Side-chain changes in a minibinder for a DUF91 domain-containing protein

The starting design is a 73-residue minibinder with four helices, set against a DUF91 domain-containing protein. All structures and binding outcomes here are computed, not measured.

Target: MMCEEMGFNAVKELSTIDGARIDLAILRENEKILAIEFENSYKWIKQRVLYNAIKVHRDGFSRLWIVYPFNNKPLRNSWVGSFIEELGVEVEVVHPKEVEEKVRNFLASLVGYDSKL

Starting design: SEILAELEDAMSKGDKKRLFSILNAFAKRAAAAGGDEDDEDGEDDEEEEEDGEEAREINLGIAYQKFIIKRLQ

Structure prediction before any mutation:
Amino acid sequence: MMCEEMGFNAVKELSTIDGARIDLAILRENEKILAIEFENSYKWIKQRVLYNAIKVHRDGFSRLWIVYPFNNKPLRNSWVGSFIEELGVEVEVVHPKEVEEKVRNFLASLVGYDSKL
Amino acid sequence: SEILAELEDAMSKGDKKRLFSILNAFAKRAAAAGGDEDDEDGEDDEEEEEDGEEAREINLGIAYQKFIIKRLQ
Repeated sequence: MMCEEMGFNAVKELSTIDGARIDLAILRENEKILAIEFENSYKWIKQRVLYNAIKVHRDGFSRLWIVYPFNNKPLRNSWVGSFIEELGVEVEVVHPKEVEEKVRNFLASLVGYDSKL
Repeated sequence: SEILAELEDAMSKGDKKRLFSILNAFAKRAAAAGGDEDDEDGEDDEEEEEDGEEAREINLGIAYQKFIIKRLQ
């Protein structure tokens, strides 16, 4: 509902060029706007975040939000940070309760800046 | 870096075993150096002291995933 109303297409289980799947992808026409991955476990979280960053990067995304319900900070002072920076994907960890508002604000900013096109 | 190139190559070939083998090796290296200690990976006998809080957060994430996807689509 929200993404469609703003001119975006939200696709669940998007198949990647490498045969993997992205939990939720936000597209505009054929533009890869935002990849969202839900991580409901803290186990192996650093490895899984970097895995997901590589997965979405190879499929043409430059933004990845990890929806993560725990209070710890999995990327703080993490060994994966330098690899993520080198890869060039913007990775953010977002709490489930904040995701809808954060997506709304992000997409609204894109619509506002693209109005002159 | 050569490491990131190896990870990308493994991803492109669907070689998840090699990919996670490399990732796990770096996780072990970081833990040994002491610069990447993560309380969330502590799977010890403290389950009883934090079972209620951790269980609530896991259930919150699971319950919200389907809801969030529906709200966004």

The binder's first two helices lie on a target surface that includes Tyr51, Ile54, Trp79 and Phe83. Its fourth helix covers a second patch, around target Leu24, Phe38 and Pro96. Each design changes binder residues in the reference, the best design so far, which is initially the starting one.

Is the design with glutamate 40 to threonine and glutamate 43 to arginine worth synthesizing for tighter binding?

Prediction: Probably not; binding looks unchanged. Binder position 40 gives up a hydrogen bond to target Asn72, and position 43 has no stable contact either way. That loop bond seems dispensable.

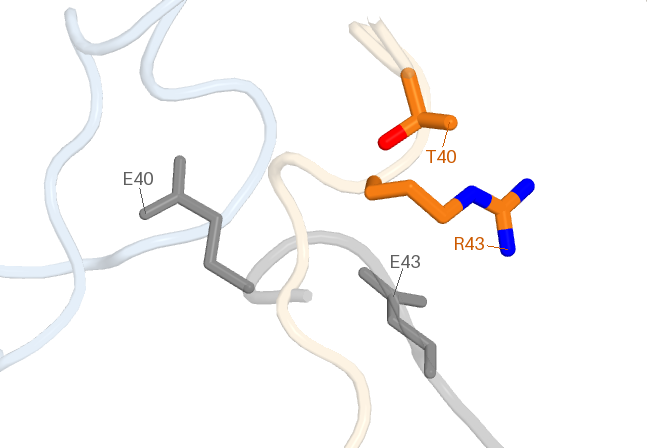
Glutamate 40 to threonine and glutamate 43 to arginine, with old side chains gray, new ones orange and no target residue (blue in other close-ups) near enough to draw. Throughout, dashed lines are the polar contacts of just the one model drawn; the description keeps to bonds found in a majority of the models.

Do serine 1 to arginine and methionine 11 to tyrosine compromise recognition of the target?

Prediction: Yes, severely. Binder Arg1 keeps the backbone hydrogen bond to target Glu86 but loses serine's side-chain bond. The new tyrosine meets the same target residues as methionine, including Tyr51, Ile54 and Lys55. A rigid ring may fit there less well, though the contacts alone do not explain so large a drop.

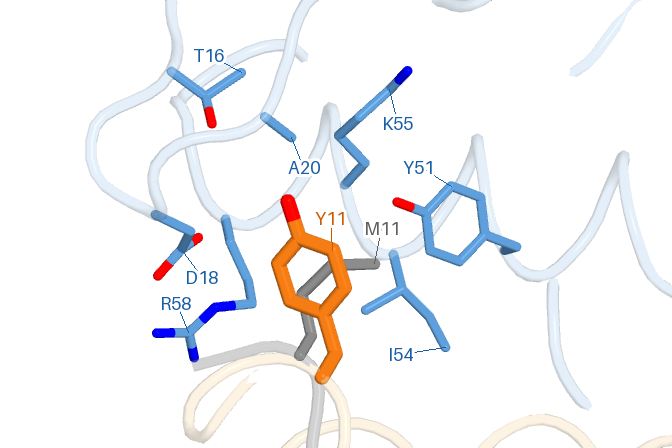
Methionine 11 to tyrosine beside target Tyr51, Ile54, Lys55 and Arg58.

Do leucine 23 to methionine, glutamine 65 to lysine and isoleucine 68 to leucine make the binder bind better?

Prediction: Yes, binding goes up, and all three carry into the new reference. The pose shifts. Binder Lys65 stays against target Phe38 and trades a hydrogen bond to target Asn40 for a salt bridge with target Asp23. Binder Met23 and Leu68 keep their predecessors' largely hydrophobic partners. The charge pair is a plausible contributor, but its effect is not isolated.

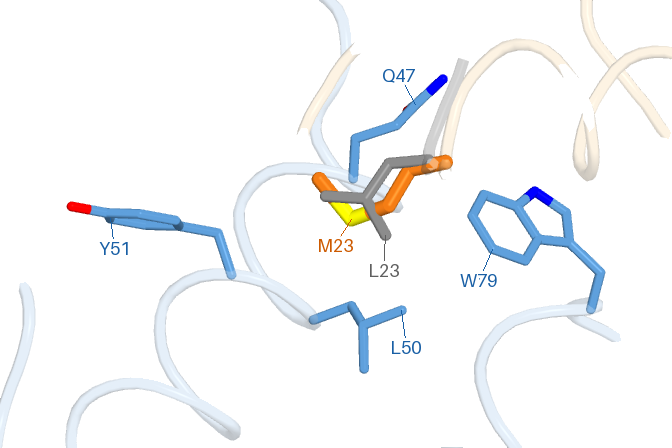
Leucine 23 to methionine beside target Gln47, Leu50 and Trp79.

What is the verdict on glutamate 37 to glutamine and arginine 56 to alanine?

Prediction: Neutral, with binding about the same. Binder position 37 has no lasting contact in either form. Shortening residue 56 removes its packing on target Phe70, apparently at little cost.

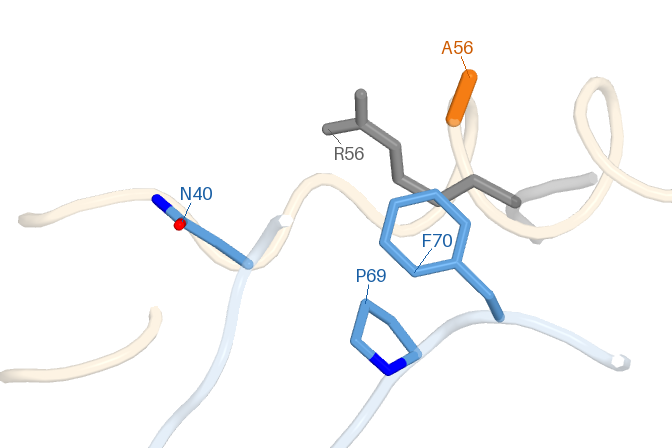
Arginine 56 to alanine near target Pro69 and Phe70.

Would phenylalanine 20 to tyrosine with phenylalanine 26 to serine bind better or worse than the reference?

Prediction: Neither; about the same. Binder Tyr20 preserves the ring's packing on target Gln47, Arg48 and Tyr51. Binder Ser26 loses target Phe83 but still touches target Trp79, suggesting that this position needs no ring.

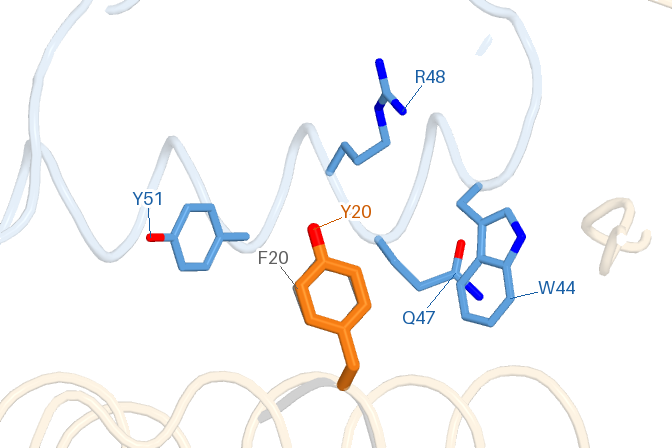
Phenylalanine 20 to tyrosine beside target Gln47, Arg48 and Tyr51.

For tighter binding, is it worth making glutamate 8 to leucine, glutamate 37 to aspartate and arginine 56 to methionine?

Prediction: Probably not; little changes. Binder position 8 goes from grazing the target to packing on its Arg58, and binder Asp37 gains a hydrogen bond to target Asn77. Position 56 again lets go of target Phe70. Added contacts need not bring a net gain.

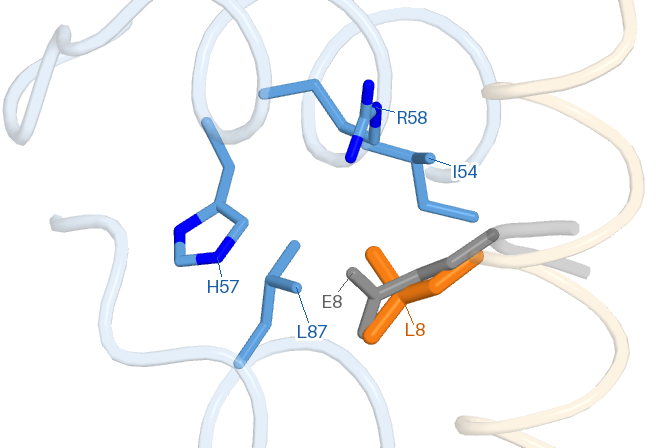
Glutamate 8 to leucine near target Ile54, Arg58 and Leu87.

Is recognition compromised by glutamate 37 to isoleucine, glutamate 57 to isoleucine and lysine 65 to methionine?

Prediction: Yes, badly, and the binder can no longer be placed reliably. The two glutamates had little or no target contact, whereas binder Lys65 paired with target Asp23. Methionine cannot form that salt bridge, a possible cause, though the isoleucines might also disturb the binder's own structure.

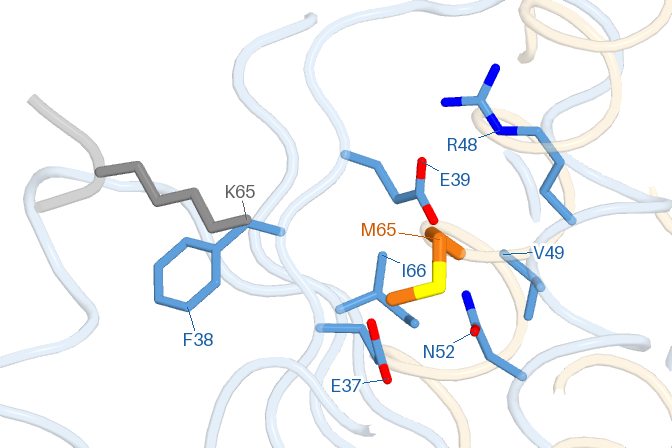
Lysine 65 to methionine, overlaid on the earlier pose near target Glu37, Phe38 and Glu39.

Do phenylalanine 26 to glutamate and glutamate 54 to glutamine improve binding?

Prediction: Yes, and this design becomes the reference, keeping both. Binder Glu26 retains target Trp79 and loses target Phe83, while position 54 gives up a faint touch on target Asn71. Elsewhere, binder Ile58 gains packing on target Pro69. The contacts offer no clear explanation for the improvement.

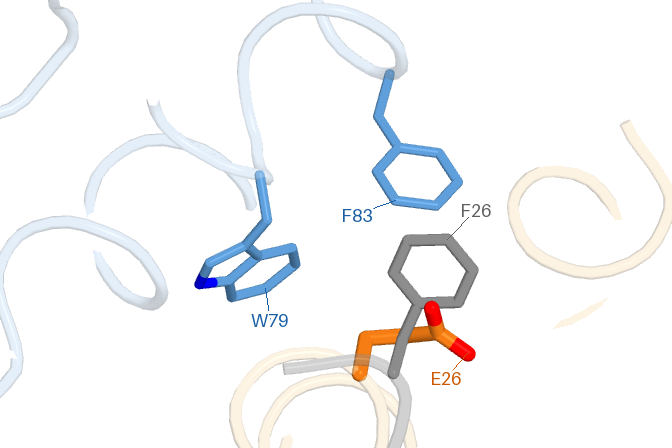
Phenylalanine 26 to glutamate beside target Trp79 and Phe83.

What is the verdict on glutamate 26 to glutamine, leucine 60 to methionine and glutamine 73 to alanine?

Prediction: Neutral; binding holds level. Binder Gln26 regains target Phe83. Binder Met60 keeps leucine's contacts, including target Phe38, Val67 and Pro69, and adds target Glu39. Binder Ala73 loses target Ala10 but still bonds backbone to backbone with the target's N-terminus, which may be why a small side chain suffices.

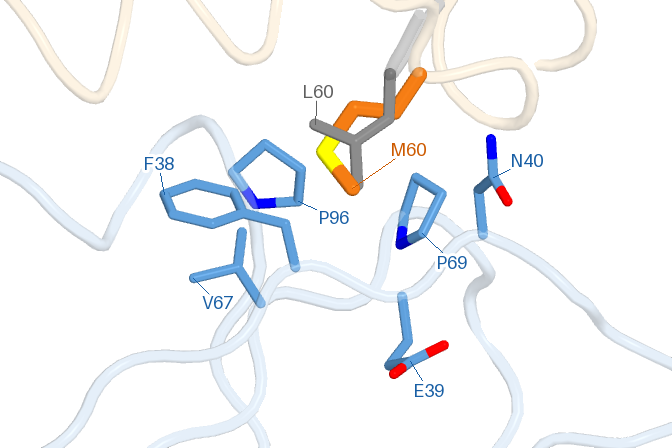
Leucine 60 to methionine among target Phe38, Val67, Pro69 and Pro96.

How would methionine 11 to glutamine, glutamate 46 to proline and glutamate 50 to leucine compare with the reference?

Prediction: Worse. Binder Gln11 loses methionine's packing on target Asp18 and Tyr51, while positions 46 and 50 remain off the interface. A polar amide probably suits this partly hydrophobic site less well, although the other changes could act indirectly.

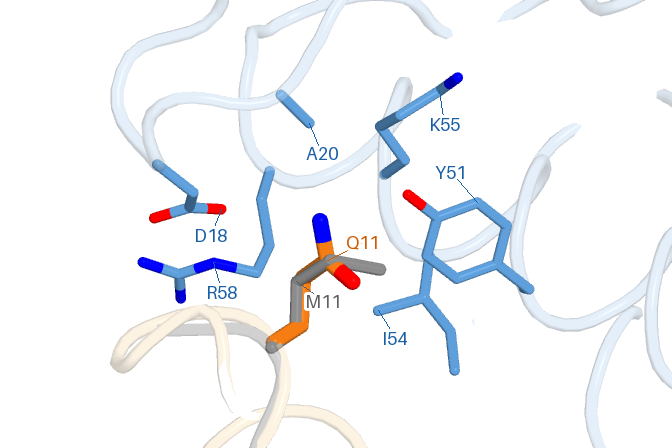
Methionine 11 to glutamine near target Asp18, Tyr51 and Ile54.

Is isoleucine 69 to aspartate with arginine 71 to phenylalanine worth synthesizing for tighter binding?

Prediction: No, it probably binds worse. Binder Ile69 packed on target Lys12 and Phe38; aspartate holds neither. Binder position 71 exchanges its salt bridge with target Glu100 for packing on target Cys3, Ala10 and Val103 as the pose shifts. The new packing seemingly cannot offset the losses.

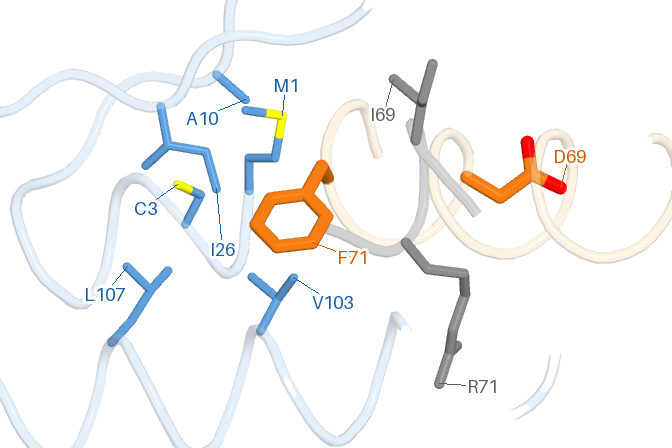
Arginine 71 to phenylalanine and isoleucine 69 to aspartate, with the old binder overlaid on the new pose near target Cys3, Ala10 and Val103.

Do glutamine 54 to phenylalanine, leucine 72 to aspartate and glutamine 73 to lysine compromise recognition?

Prediction: Yes, greatly. Binder Leu72 packed on target Leu24, Glu100 and Val103, and both it and Gln73 bonded to the target's N-terminal backbone. All of this disappears in a shifted pose, while binder Phe54 only brushes target Asn40. An acid is probably ill suited to a hydrophobic site bordered by a glutamate.

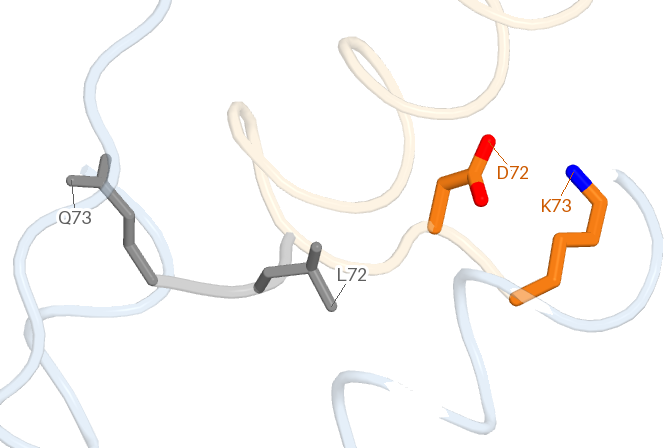
Leucine 72 to aspartate and glutamine 73 to lysine, with the old binder overlaid on the new pose and no target residue near enough to draw.

Does binding improve with leucine 19 to lysine, methionine 23 to glycine and alanine 55 to isoleucine?

Prediction: No, it is far worse, and no dependable pose emerges. In the reference, binder Leu19 rests on target Tyr51, binder Met23 on target Gln47, Leu50 and Trp79, and binder Ala55 on target Phe70. Adding charge, removing a side chain within a helix and adding bulk could each be responsible.

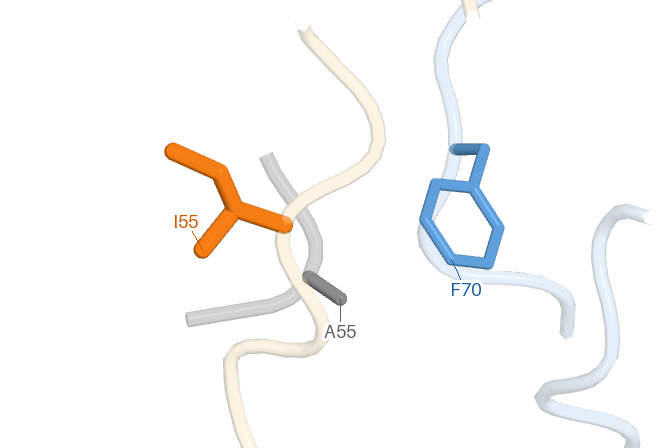
Alanine 55 to isoleucine, overlaid on the earlier pose beside target Phe70.

What is the verdict on alanine 27 to serine and leucine 68 to alanine?

Prediction: Unfavourable, with weaker binding. Binder Ser27 still touches target Trp79. Binder Ala68 keeps target Phe38 but no longer reaches target Pro96 or Val99, so an underfilled hydrophobic site is the likelier cause.

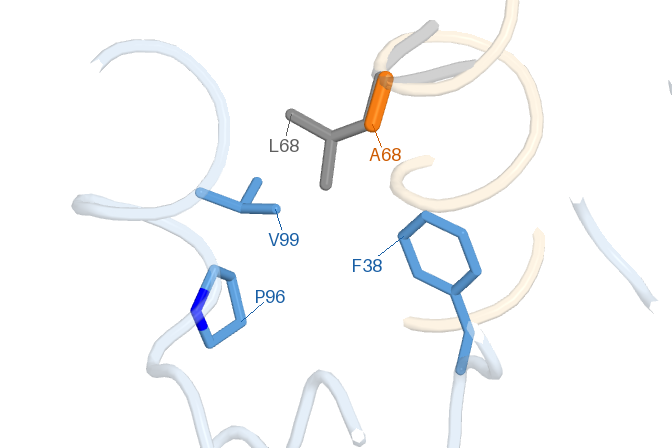
Leucine 68 to alanine beside target Phe38, Pro96 and Val99.

Would glutamate 8 to isoleucine with methionine 11 to glutamine bind better or worse than the reference?

Prediction: Worse. Binder Ile8 now packs on target Ile54, but binder Leu4 and Leu7 lose that partner. Binder Gln11 gains a hydrogen bond to the backbone of target Tyr51 while losing target Asp18, Lys55 and Arg58. Glutamine here has now accompanied a decline with different companion changes, strengthening the case for methionine.

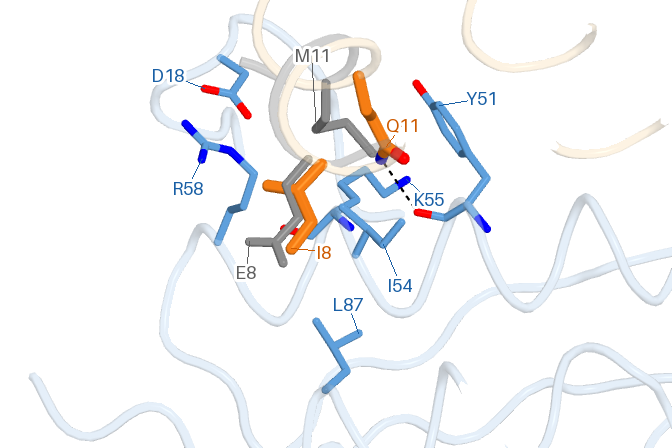
Methionine 11 to glutamine and glutamate 8 to isoleucine near target Tyr51, Ile54 and Arg58.

If the goal is tighter binding, are glutamate 48 to phenylalanine and leucine 68 to phenylalanine worth making?

Prediction: No, binding is probably much weaker. Binder position 48 goes from skimming target Lys43 to packing on target Tyr42. Binder Phe68 keeps target Phe38 and Val99 but swaps Pro96 for Leu24 and Glu100. Together with the alanine result, this suggests that position 68 needs a medium-sized side chain, though neither change was tested alone.

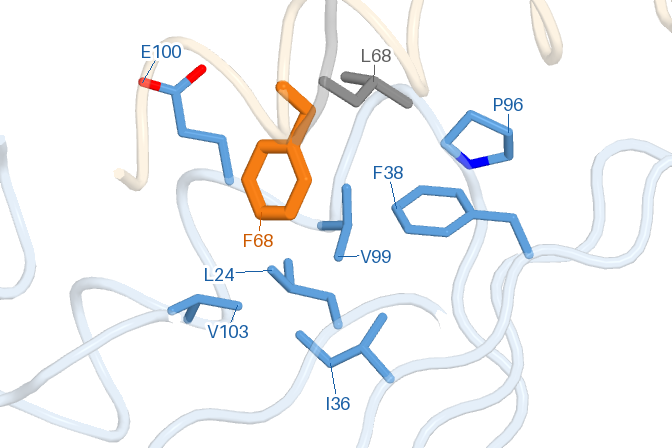
Leucine 68 to phenylalanine among target Leu24, Phe38, Pro96 and Val99.

Does recognition suffer with phenylalanine 20 to leucine, alanine 30 to valine and aspartate 38 to proline?

Prediction: Yes, sharply. Binder Leu20 loses all the ring's packing on target Gln47, Arg48 and Tyr51. Binder Val30 stays on target Trp79, and position 38 is marginal before and after. Since tyrosine was tolerated at 20, a broad aromatic face may be what matters there.

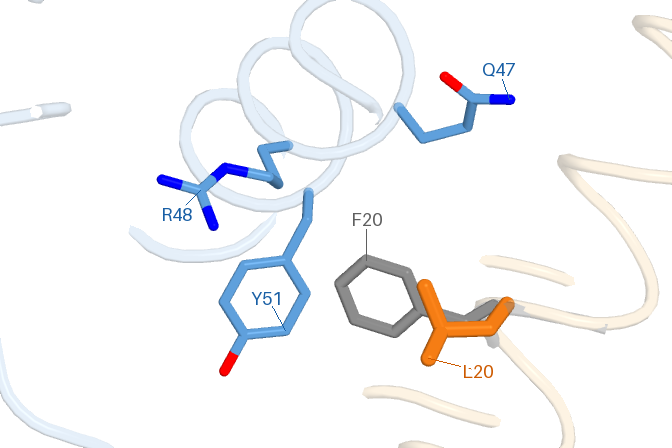
Phenylalanine 20 to leucine near target Gln47, Arg48 and Tyr51.

Do glutamate 37 to lysine and leucine 72 to phenylalanine make the binder bind better?

Prediction: No, it binds worse. In this reference, binder Glu37 forms a salt bridge with target Lys46, which charge reversal removes. Binder Phe72 keeps leucine's packing partners and adds target Met2 and Cys3, but loses the backbone hydrogen bond to Cys3. Either loss could account for the decline.

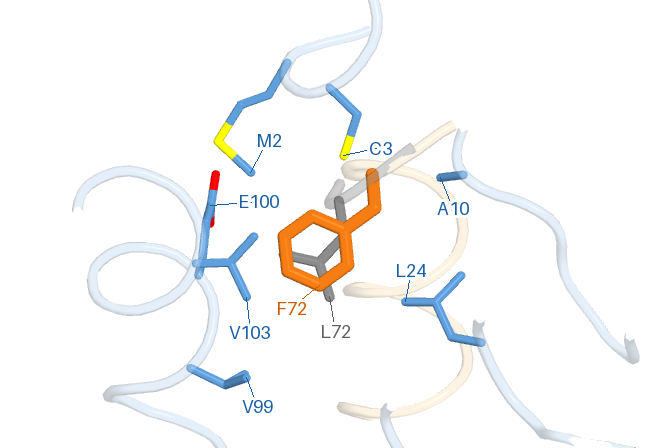
Leucine 72 to phenylalanine among target Met2, Cys3, Leu24 and Val103.

The best design overall combines leucine 23 to methionine, phenylalanine 26 to glutamate, glutamate 54 to glutamine, glutamine 65 to lysine and isoleucine 68 to leucine. It is predicted to bind better than the start, and its interface is modelled with confidence.

Final design: SEILAELEDAMSKGDKKRLFSIMNAEAKRAAAAGGDEDDEDGEDDEEEEEDGEQAREINLGIAYKKFLIKRLQ

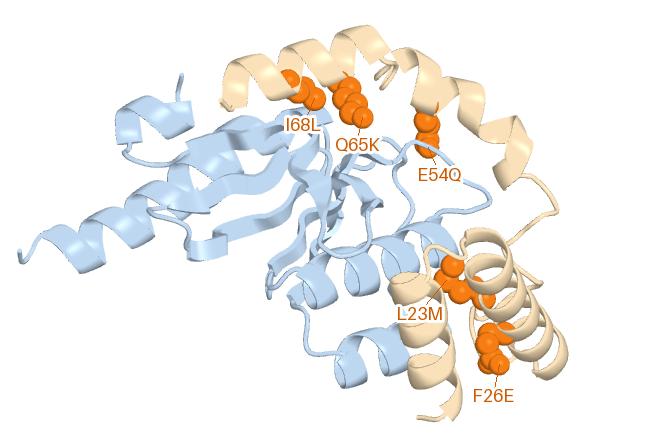
The final complex, with the target pale blue, the binder pale orange and side chains that differ from the start as orange spheres.

The predictions favor a binder that holds both target patches, although grouped changes make each preference an inference. Around target Tyr51, Ile54 and Trp79, they favor flexible, hydrophobic methionine at binder position 11, an aromatic ring at 20, leucine at 19 and methionine or leucine at 23. Position 26 accepts polar side chains.

Around target Phe38 and Leu24, they favor leucine or methionine at binder position 60, medium-sized aliphatic side chains at 68, 69 and 72, and a tail that bonds to the target's backbone. Binder Lys65 and Arg71 supply positive partners for target Asp23 and Glu100.

The predictions argue against tyrosine or glutamine at binder position 11, glycine at 23, alanine at 68, rings at 68 or 72, acids at 69 or 72, and removing the salt bridges.